Side-chain replacements in a minibinder against ribosome-binding factor A

Ribosome-binding factor A is a bacterial protein that assists maturation of the small ribosomal subunit. The site considered here comprised an exposed stretch of its β-sheet, the adjoining loops and the flanking helices, and presented both nonpolar and charged side chains.

Target sequence: MVTERILRVNQLLKKELSSILSREIVFPDNCLVSISRAEATPNLQQARIYITVFPADKKQEVIASLQRRVYNIQQQLNKRLKMRPVPRIEIRADEGELKAQRIREILDSL

Starting binder, 66 residues: DDEDNEAILQQMRKMKNFASKFFKKAAEKLASGKLSPEERKQVIEQAIELALFIAPTMPNNIELLQ

Predicted structure:
């Protein structure tokens, strides 16, 4: 069960990290990158940040780039948030398995 | 703040421009008649994937496209 406090922290993390990525990170041409959700732990020590990428074949390249820069992203987040502790972020790919299956189902029905 | 809002709006404009160019290019490829059946299926799959990527991002994206 996710409390109202955790939900508010998740929304704050998504908002602030989206801004940081838009201002600070240059992504490869011909792809789109977005934060799909943030999931902080109940003790607020850690948060998983799920990233979606289009097209899917660029996903690993983008995730690796973000992971190489995670220390700098964390420092920017620490400066922007007043809460303490600031959750340690962990960049993860949003899997999206249901979307791929749904695309195949749509195409098969044509 | 204003810089954060402008960065978010700029990202949404980039997404809109990317999607417009992608869908235009996909339509041209499909109309060309030069794609194998598998290539045609892949182009359509990517177009649907992009549409699904864009649709749930937020009402703001829909408003900006209008």
């Amino acid at each position: 069960m996710v409390t109202e406090r955790i939900l508010r922290v998740n929304q704050l993390l998504k908002k602030e990290l989206s801004s940081i990525l838009s201002r600070e990170i240059v992504f490869p041409d011909n792809c789109l990158v977005s934060i799909s959700r943030a999931e902080a732990t109940p003790n607020l020590q850690q948060a998983r940040i799920y990233i979606t990428v289009f097209p899917a074949d660029k996903k690993q390249e983008v995730i690796a780039s973000l992971q190489r820069r995670v220390y700098n992203i964390q420092q920017q987040l620490n400066k922007r948030l007043k809460m303490r502790p600031v959750p340690r972020i962990e960049i993860r790919a949003d899997e999206g398995e249901l979307k791929a299956q749904r695309i195949r189902e749509i195409l098969d029905s044509l | 703040d204003d810089e954060d809002n402008e960065a978010i709006l700029q990202q949404m404009r980039k997404m809109k421009n990317f999607a417009s160019k992608f869908f235009k290019k996909a339509a041209e490829k499909l109309a060309s008649g030069k794609l194998s059946p598998e290539e045609r299926k892949q182009v359509i799959e990517q177009a649907i994937e992009l549409a699904l990527f864009i649709a749930p991002t937020m009402p703001n994206n829909i408003e900006l496209l209008q």

All structures and binding effects described here, however plausible, were computed and not measured.

The starting binder met the target with two helices. In helix 1, binder E3 and D4 formed salt bridges with target R23, and D4 another with target R80, while binder M15, F18 and F22 lay against the surface around target L32 and F54. Helix 2 covered the sheet and reached target I103, I106 and L107 in the C-terminal helix. Each round made one or more replacements in the binder and was compared with the parent sequence, meaning the best design up to that point.

1. The first round introduced E3L/E49L/L50I/F53L, and predicted binding was greatly reduced. The variant could not be placed on the target with confidence. In the parent sequence, binder E3 had paired with target R23, and binder E49 had hydrogen-bonded to the backbone of target A56. Binder E49, L50 and F53 had all touched target F54, with F53 also spanning the neighbouring strands. Leucine can form neither polar interaction and offers less surface than phenylalanine, so several losses may have combined. The starting design was retained.

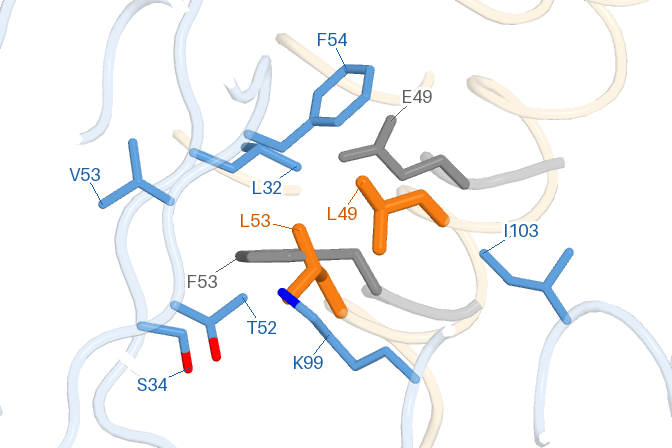
Binder F53L and E49L near target L32, T52, F54 and I103, with old side chains in gray, new ones in orange and target residues in blue. Throughout, dashed lines are the polar contacts of just the one model drawn; some don't hold up in repeat predictions, and the text doesn't count them.

2. L52D, in helix 2, was expected to reduce affinity. Binder L52 had rested against target I103, whereas the aspartate made no stable contact. Binder E45 also lost its contact with target L107, and binder E49 its contact with target I103. A short, charged side chain probably suited this nonpolar helix face poorly and loosened the adjacent packing. The replacement was discarded.

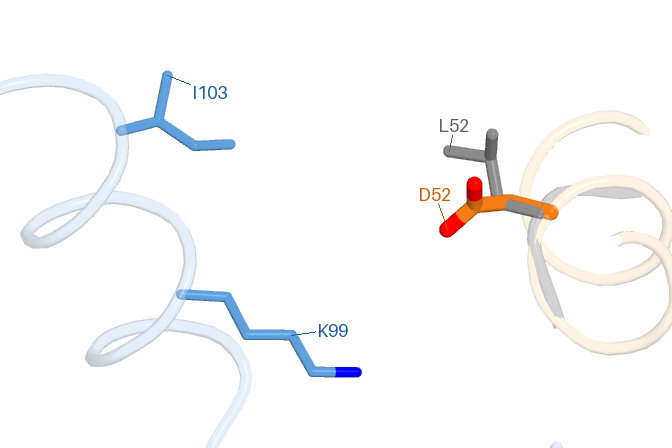
Binder L52D beside target K99 and I103.

3. With I44Y/Q46E/I48P/L50A, the binder was far less likely to bind, by the model. No reliable bound arrangement emerged. Binder I44 and Q46 had only grazed the target, but binder I48 had lain against target I103, I106 and L107, and binder L50 against target F54. Proline lacks the backbone NH needed within a helix, and alanine has much less reach than leucine. Either could have been damaging, although their effects were not separated. None of these replacements was kept.

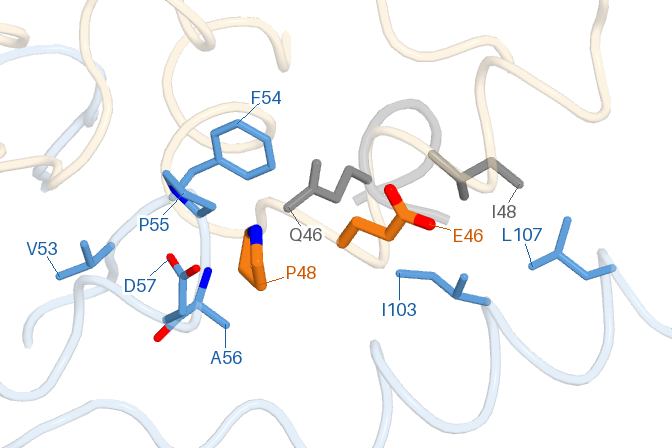
Binder I48P and Q46E near target F54, P55, I103 and L107, with the variant laid onto the pose of the parent sequence.

4. Predicted binding was reduced by F53V. The ring of binder F53 had covered target L32, V33, S34, T52, V53 and F54, but valine reached only T52. A new contact between binder Q46 and target F54 did not make up the difference. This single replacement suggested that the sheet called for a broad side chain, and that nonpolar character alone was insufficient. Phenylalanine was retained.

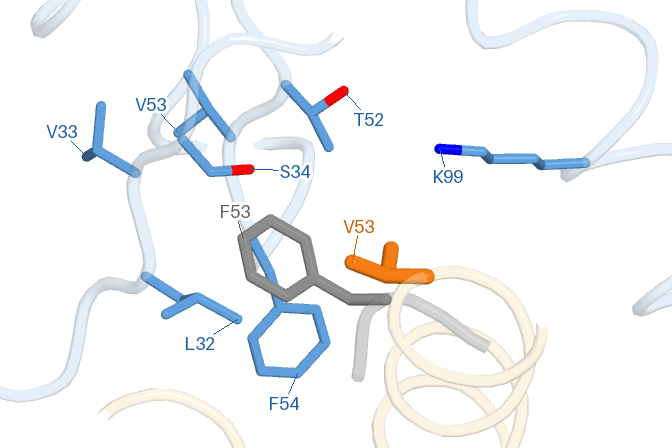
Binder F53V over target L32, V33, S34, T52, V53 and F54.

5. Q11Y, in helix 1, left predicted binding essentially unchanged. Binder Q11 had hydrogen-bonded to target S22 and to the backbone of target V33. Tyrosine, which also carries a hydrogen-bonding group, kept the bond to V33 but not that to S22. The latter therefore appeared dispensable, at least with a ring in this position. The starting design remained the parent sequence.

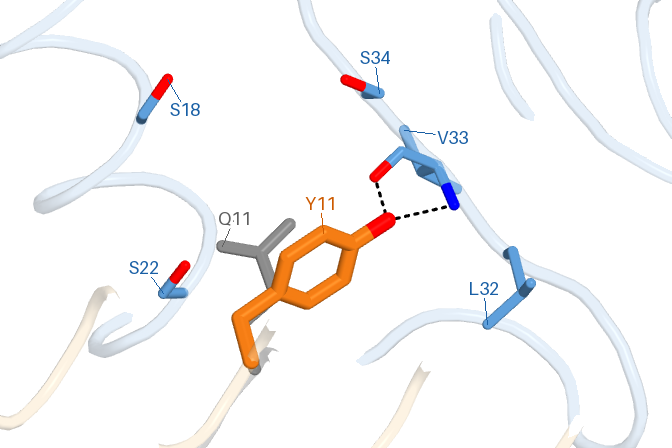
Binder Q11Y near target S18, S22 and V33.

6. P56A was expected to enhance affinity. Neither proline nor alanine at this position in binder helix 2 contacted the target consistently, and the differences arose elsewhere. Binder N5 gained a hydrogen bond to target K15, binder A7 met target S19, and binder L64 met target K14, while binder F53 lost contact with target S34. Removing proline may have regularized the helix and allowed the binder to settle differently. This variant became the parent sequence.

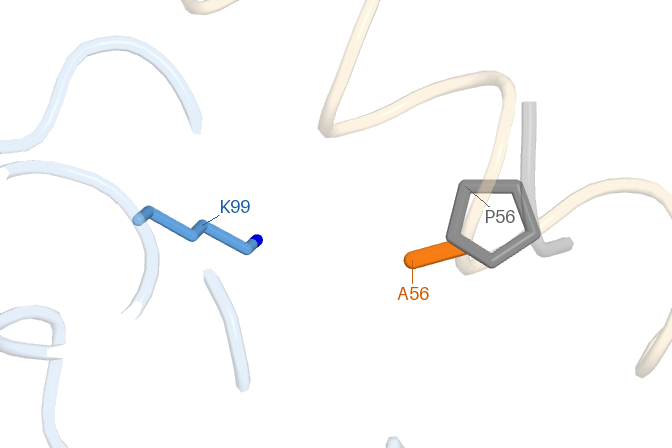
Binder P56A with target K99 nearby.

7. For I44R/E49N/L50M/E63Q, predicted binding was sharply reduced. The model found no dependable placement for the binder. Binder I44 had been marginal to the interface, and binder E63 had hydrogen-bonded to target Q11. As in round 1, binder E49 and L50, both in contact with target F54, were replaced together. The shorter asparagine may have failed to reach the backbone of target A56, and methionine may have fitted differently from leucine, but no single cause could be assigned. The parent sequence was kept.

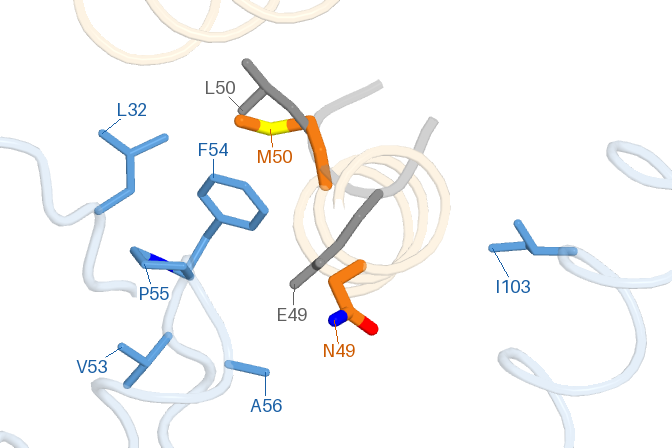
Binder E49N and L50M near target F54, P55, A56 and I103.

8. After Q42E/A47N, the binder was about as likely to bind as before, by the model. Both positions lay in helix 2 and lacked stable target contacts before and after replacement. The added charge and amide presumably had no partner on the target to attract or repel. The pair was not carried forward.

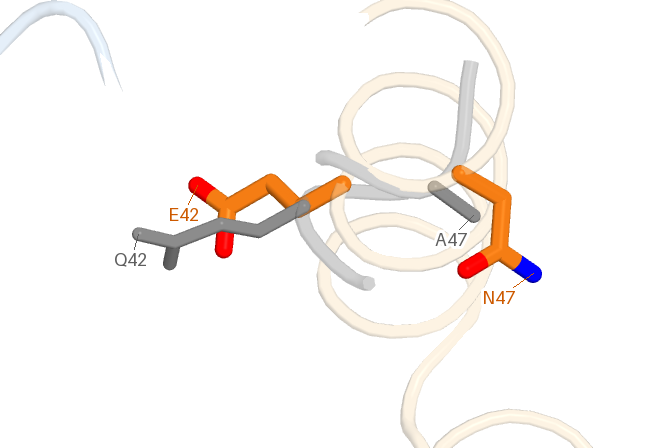
Binder Q42E and A47N, with no target residue close enough to be drawn.

9. I44R alone was expected to have little effect on affinity. Binder I44 had just brushed target L107, and arginine made no lasting contact. This position at the rim evidently tolerated a long, charged side chain, which suggested that the large loss in round 7 depended on the other replacements. The parent sequence was unchanged.

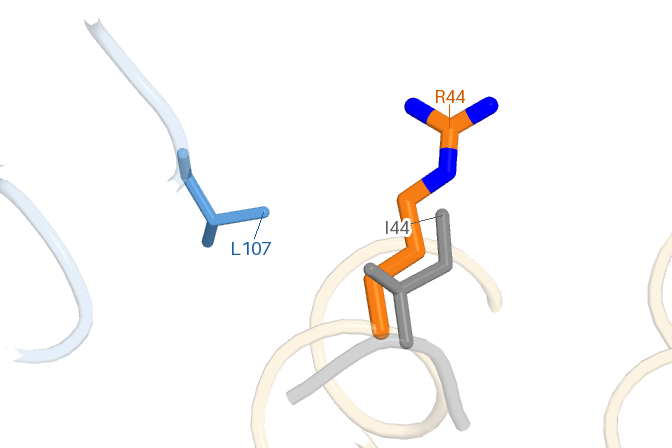
Binder I44R beside target L107.

10. With N5D, near the start of helix 1, predicted binding stayed about the same. The hydrogen bond from binder N5 to target K15 became a salt bridge. An exposed ion pair competes with water, which may explain why it offered no clear advantage over the neutral interaction. Asparagine was retained.

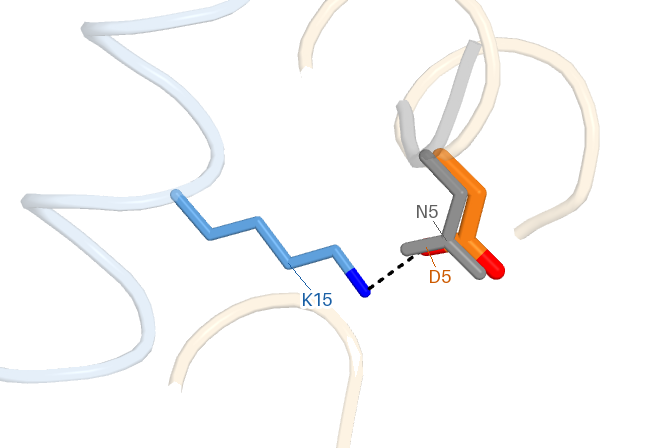
Binder N5D beside target K15.

11. F22V/L52Y made the binder less likely to bind, by the model. Binder F22 had contacted target F54, which valine no longer reached. Binder L52 had touched target I103 and I106 in this parent sequence, and tyrosine kept only I106. New contacts from binder I44 to target L107 and from binder Q46 to target F54 did not compensate. Either replacement could have been responsible, although the loss of target I103 echoed round 2. Both were discarded.

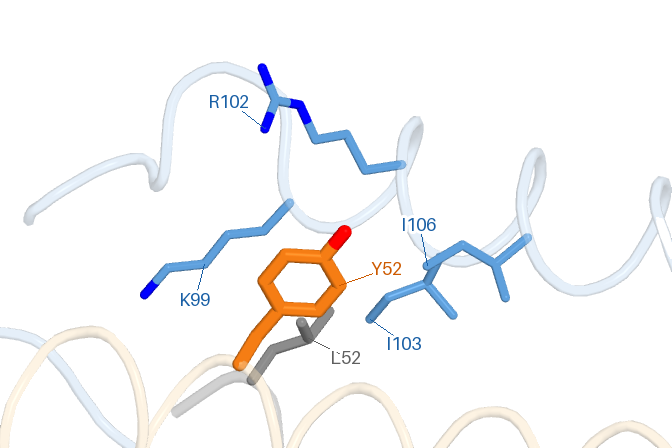
Binder L52Y near target K99, R102, I103 and I106.

12. Q46K/E63R produced no appreciable change in predicted binding. Binder Q46 had only skirted target F54 and P55, whereas lysine lay against F54, probably through its aliphatic stem. Farther along helix 2, the hydrogen bond from binder E63 to target Q11 gave way to a glancing arginine contact. The effects may have cancelled, or both may have been small. The parent sequence was retained.

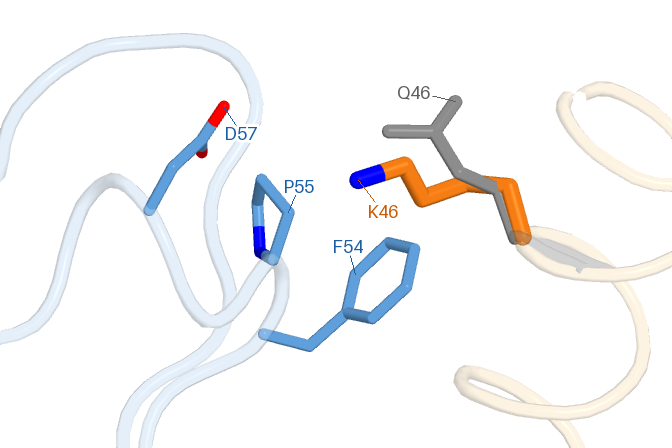
Binder Q46K, from Q46K/E63R, near target F54, P55 and D57.

13. Q46K/P59K improved predicted binding. Binder K46 again lay against target F54, while binder position 59 made no stable contact as either proline or lysine. Binder F53 gained contacts with target V33 and S34, and binder I44 with target L107. As in round 6, removing a proline may have helped helix 2 sit against the target. Neither replacement was tested alone, however, so the gain belonged to the pair. Both were carried into the new parent sequence.

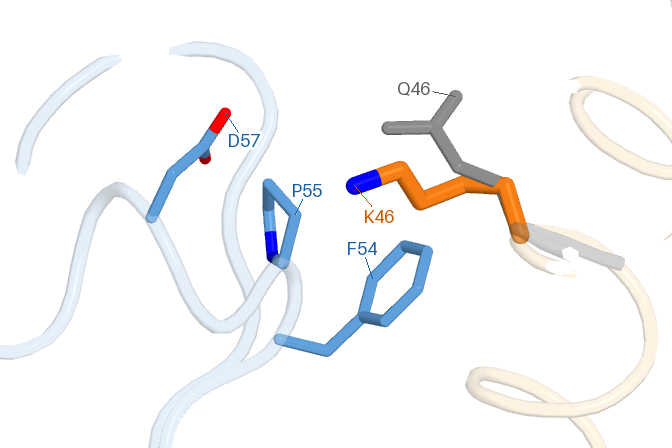
Binder Q46K, from Q46K/P59K, near target F54, P55 and D57.

14. Affinity was expected to remain similar with E45A/N61L. Binder E45 had lain against target I103 and L107, which alanine scarcely reached, and binder position 61 had no stable contact in either form. Other contacts shifted: binder Q11 moved from target V33 to S18 and S22, binder L52 exchanged target I103 for I106, and binder F53 lost target S34. The interface appeared to absorb the shorter side chain by rearranging. Neither replacement was adopted.

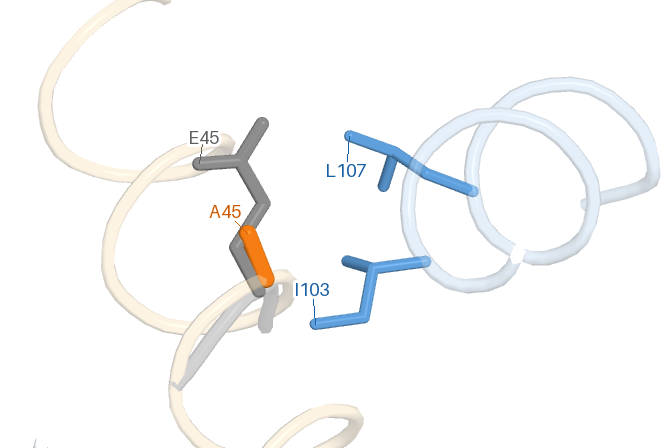
Binder E45A beside target I103 and L107.

15. With D4V/M15I/V43T/T57A, the binder was more likely to bind, by the model. Binder D4 had hydrogen-bonded to target S19 and paired with target R80, but had also sat close to the like charge of target E16. Valine removed that repulsion and nestled against target K15 and S19, while binder D1 took over the salt bridge to R80. Binder I15 preserved the methionine's contact with target L32, position 43 still made no stable contact, and A57 touched target S34 more lightly than threonine had. Relief of the repulsion was a plausible explanation, although D4V was not isolated. All four replacements entered the parent sequence.

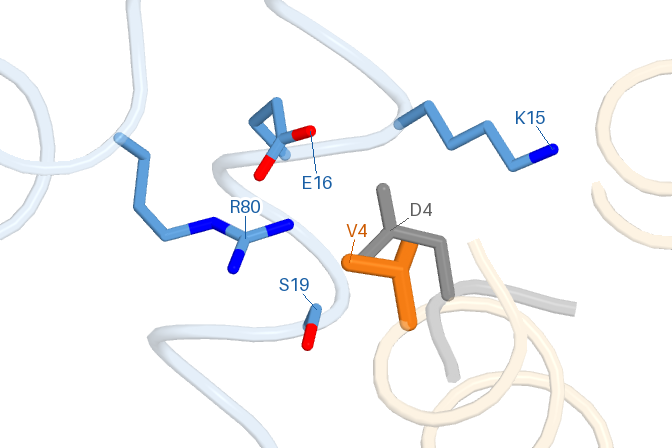
Binder D4V among target K15, E16, S19 and R80.

16. I8T/E49Q was expected to reduce affinity. Binder I8 had rested against target K15, a contact that the smaller, more polar threonine lost. Binder Q49 still touched target F54 and also reached target I103, but lacked the glutamate's hydrogen bond to the backbone of target A56. The salt bridge from binder D1 to target R80 and the hydrogen bond from binder N5 to target K15 also disappeared. Both helices thus lost interactions, and either replacement may have contributed. The parent sequence was retained.

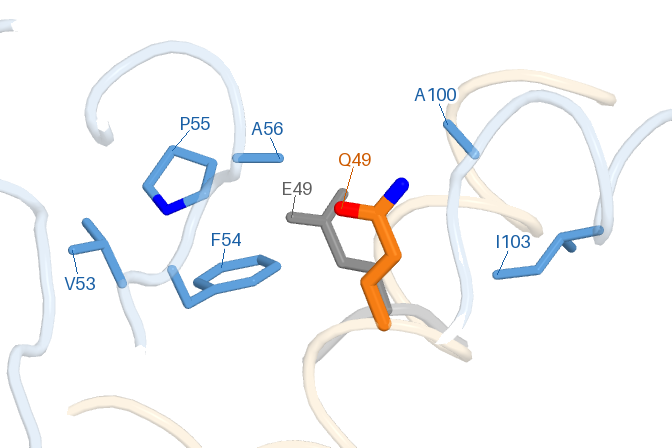
Binder E49Q near target F54, P55, A56 and I103.

The best design was that of round 15, which carried D4V/M15I/V43T/Q46K/P56A/T57A/P59K relative to the start. Its predicted binding was greatly improved over that of the starting binder, and its interface was modelled with confidence.

Final sequence: DDEVNEAILQQMRKIKNFASKFFKKAAEKLASGKLSPEERKQTIEKAIELALFIAAAMKNNIELLQ

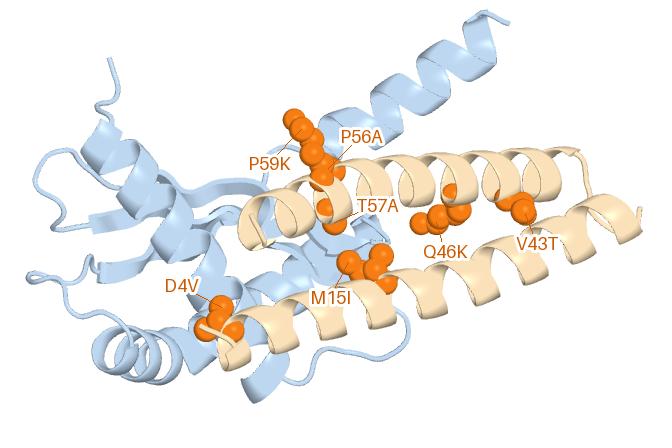
The whole final complex, with the target in pale blue, the binder in pale orange and the side chains that differ from the start as orange spheres.

Overall, the predictions favored broad nonpolar coverage of the target sheet around L32, T52 and F54. The clearest requirement was a large side chain at binder position 53, where phenylalanine outperformed valine. Binder I15, F18, F22 and L50 completed this patch, and binder E49 added a hydrogen bond to the backbone of target A56. Every variant that replaced E49 or L50 had reduced predicted binding, although always alongside other replacements. Against the C-terminal helix of the target, around I103, the predictions favored keeping the aliphatic I48 and L52 of the binder.

Around this core, the preferred design placed the acidic binder residues D1 and E3 opposite target R80 and R23, the nonpolar V4 and I8 against target K15, and hydrogen-bonding side chains at positions 5 and 11. Binder positions 42, 44, 45, 47 and 61 tolerated the replacements tried. The predictions argued against shrinking binder F53, placing aspartate at binder position 52, and keeping proline in helix 2, most clearly at position 56. More tentatively, they disfavored an acidic binder side chain next to target E16.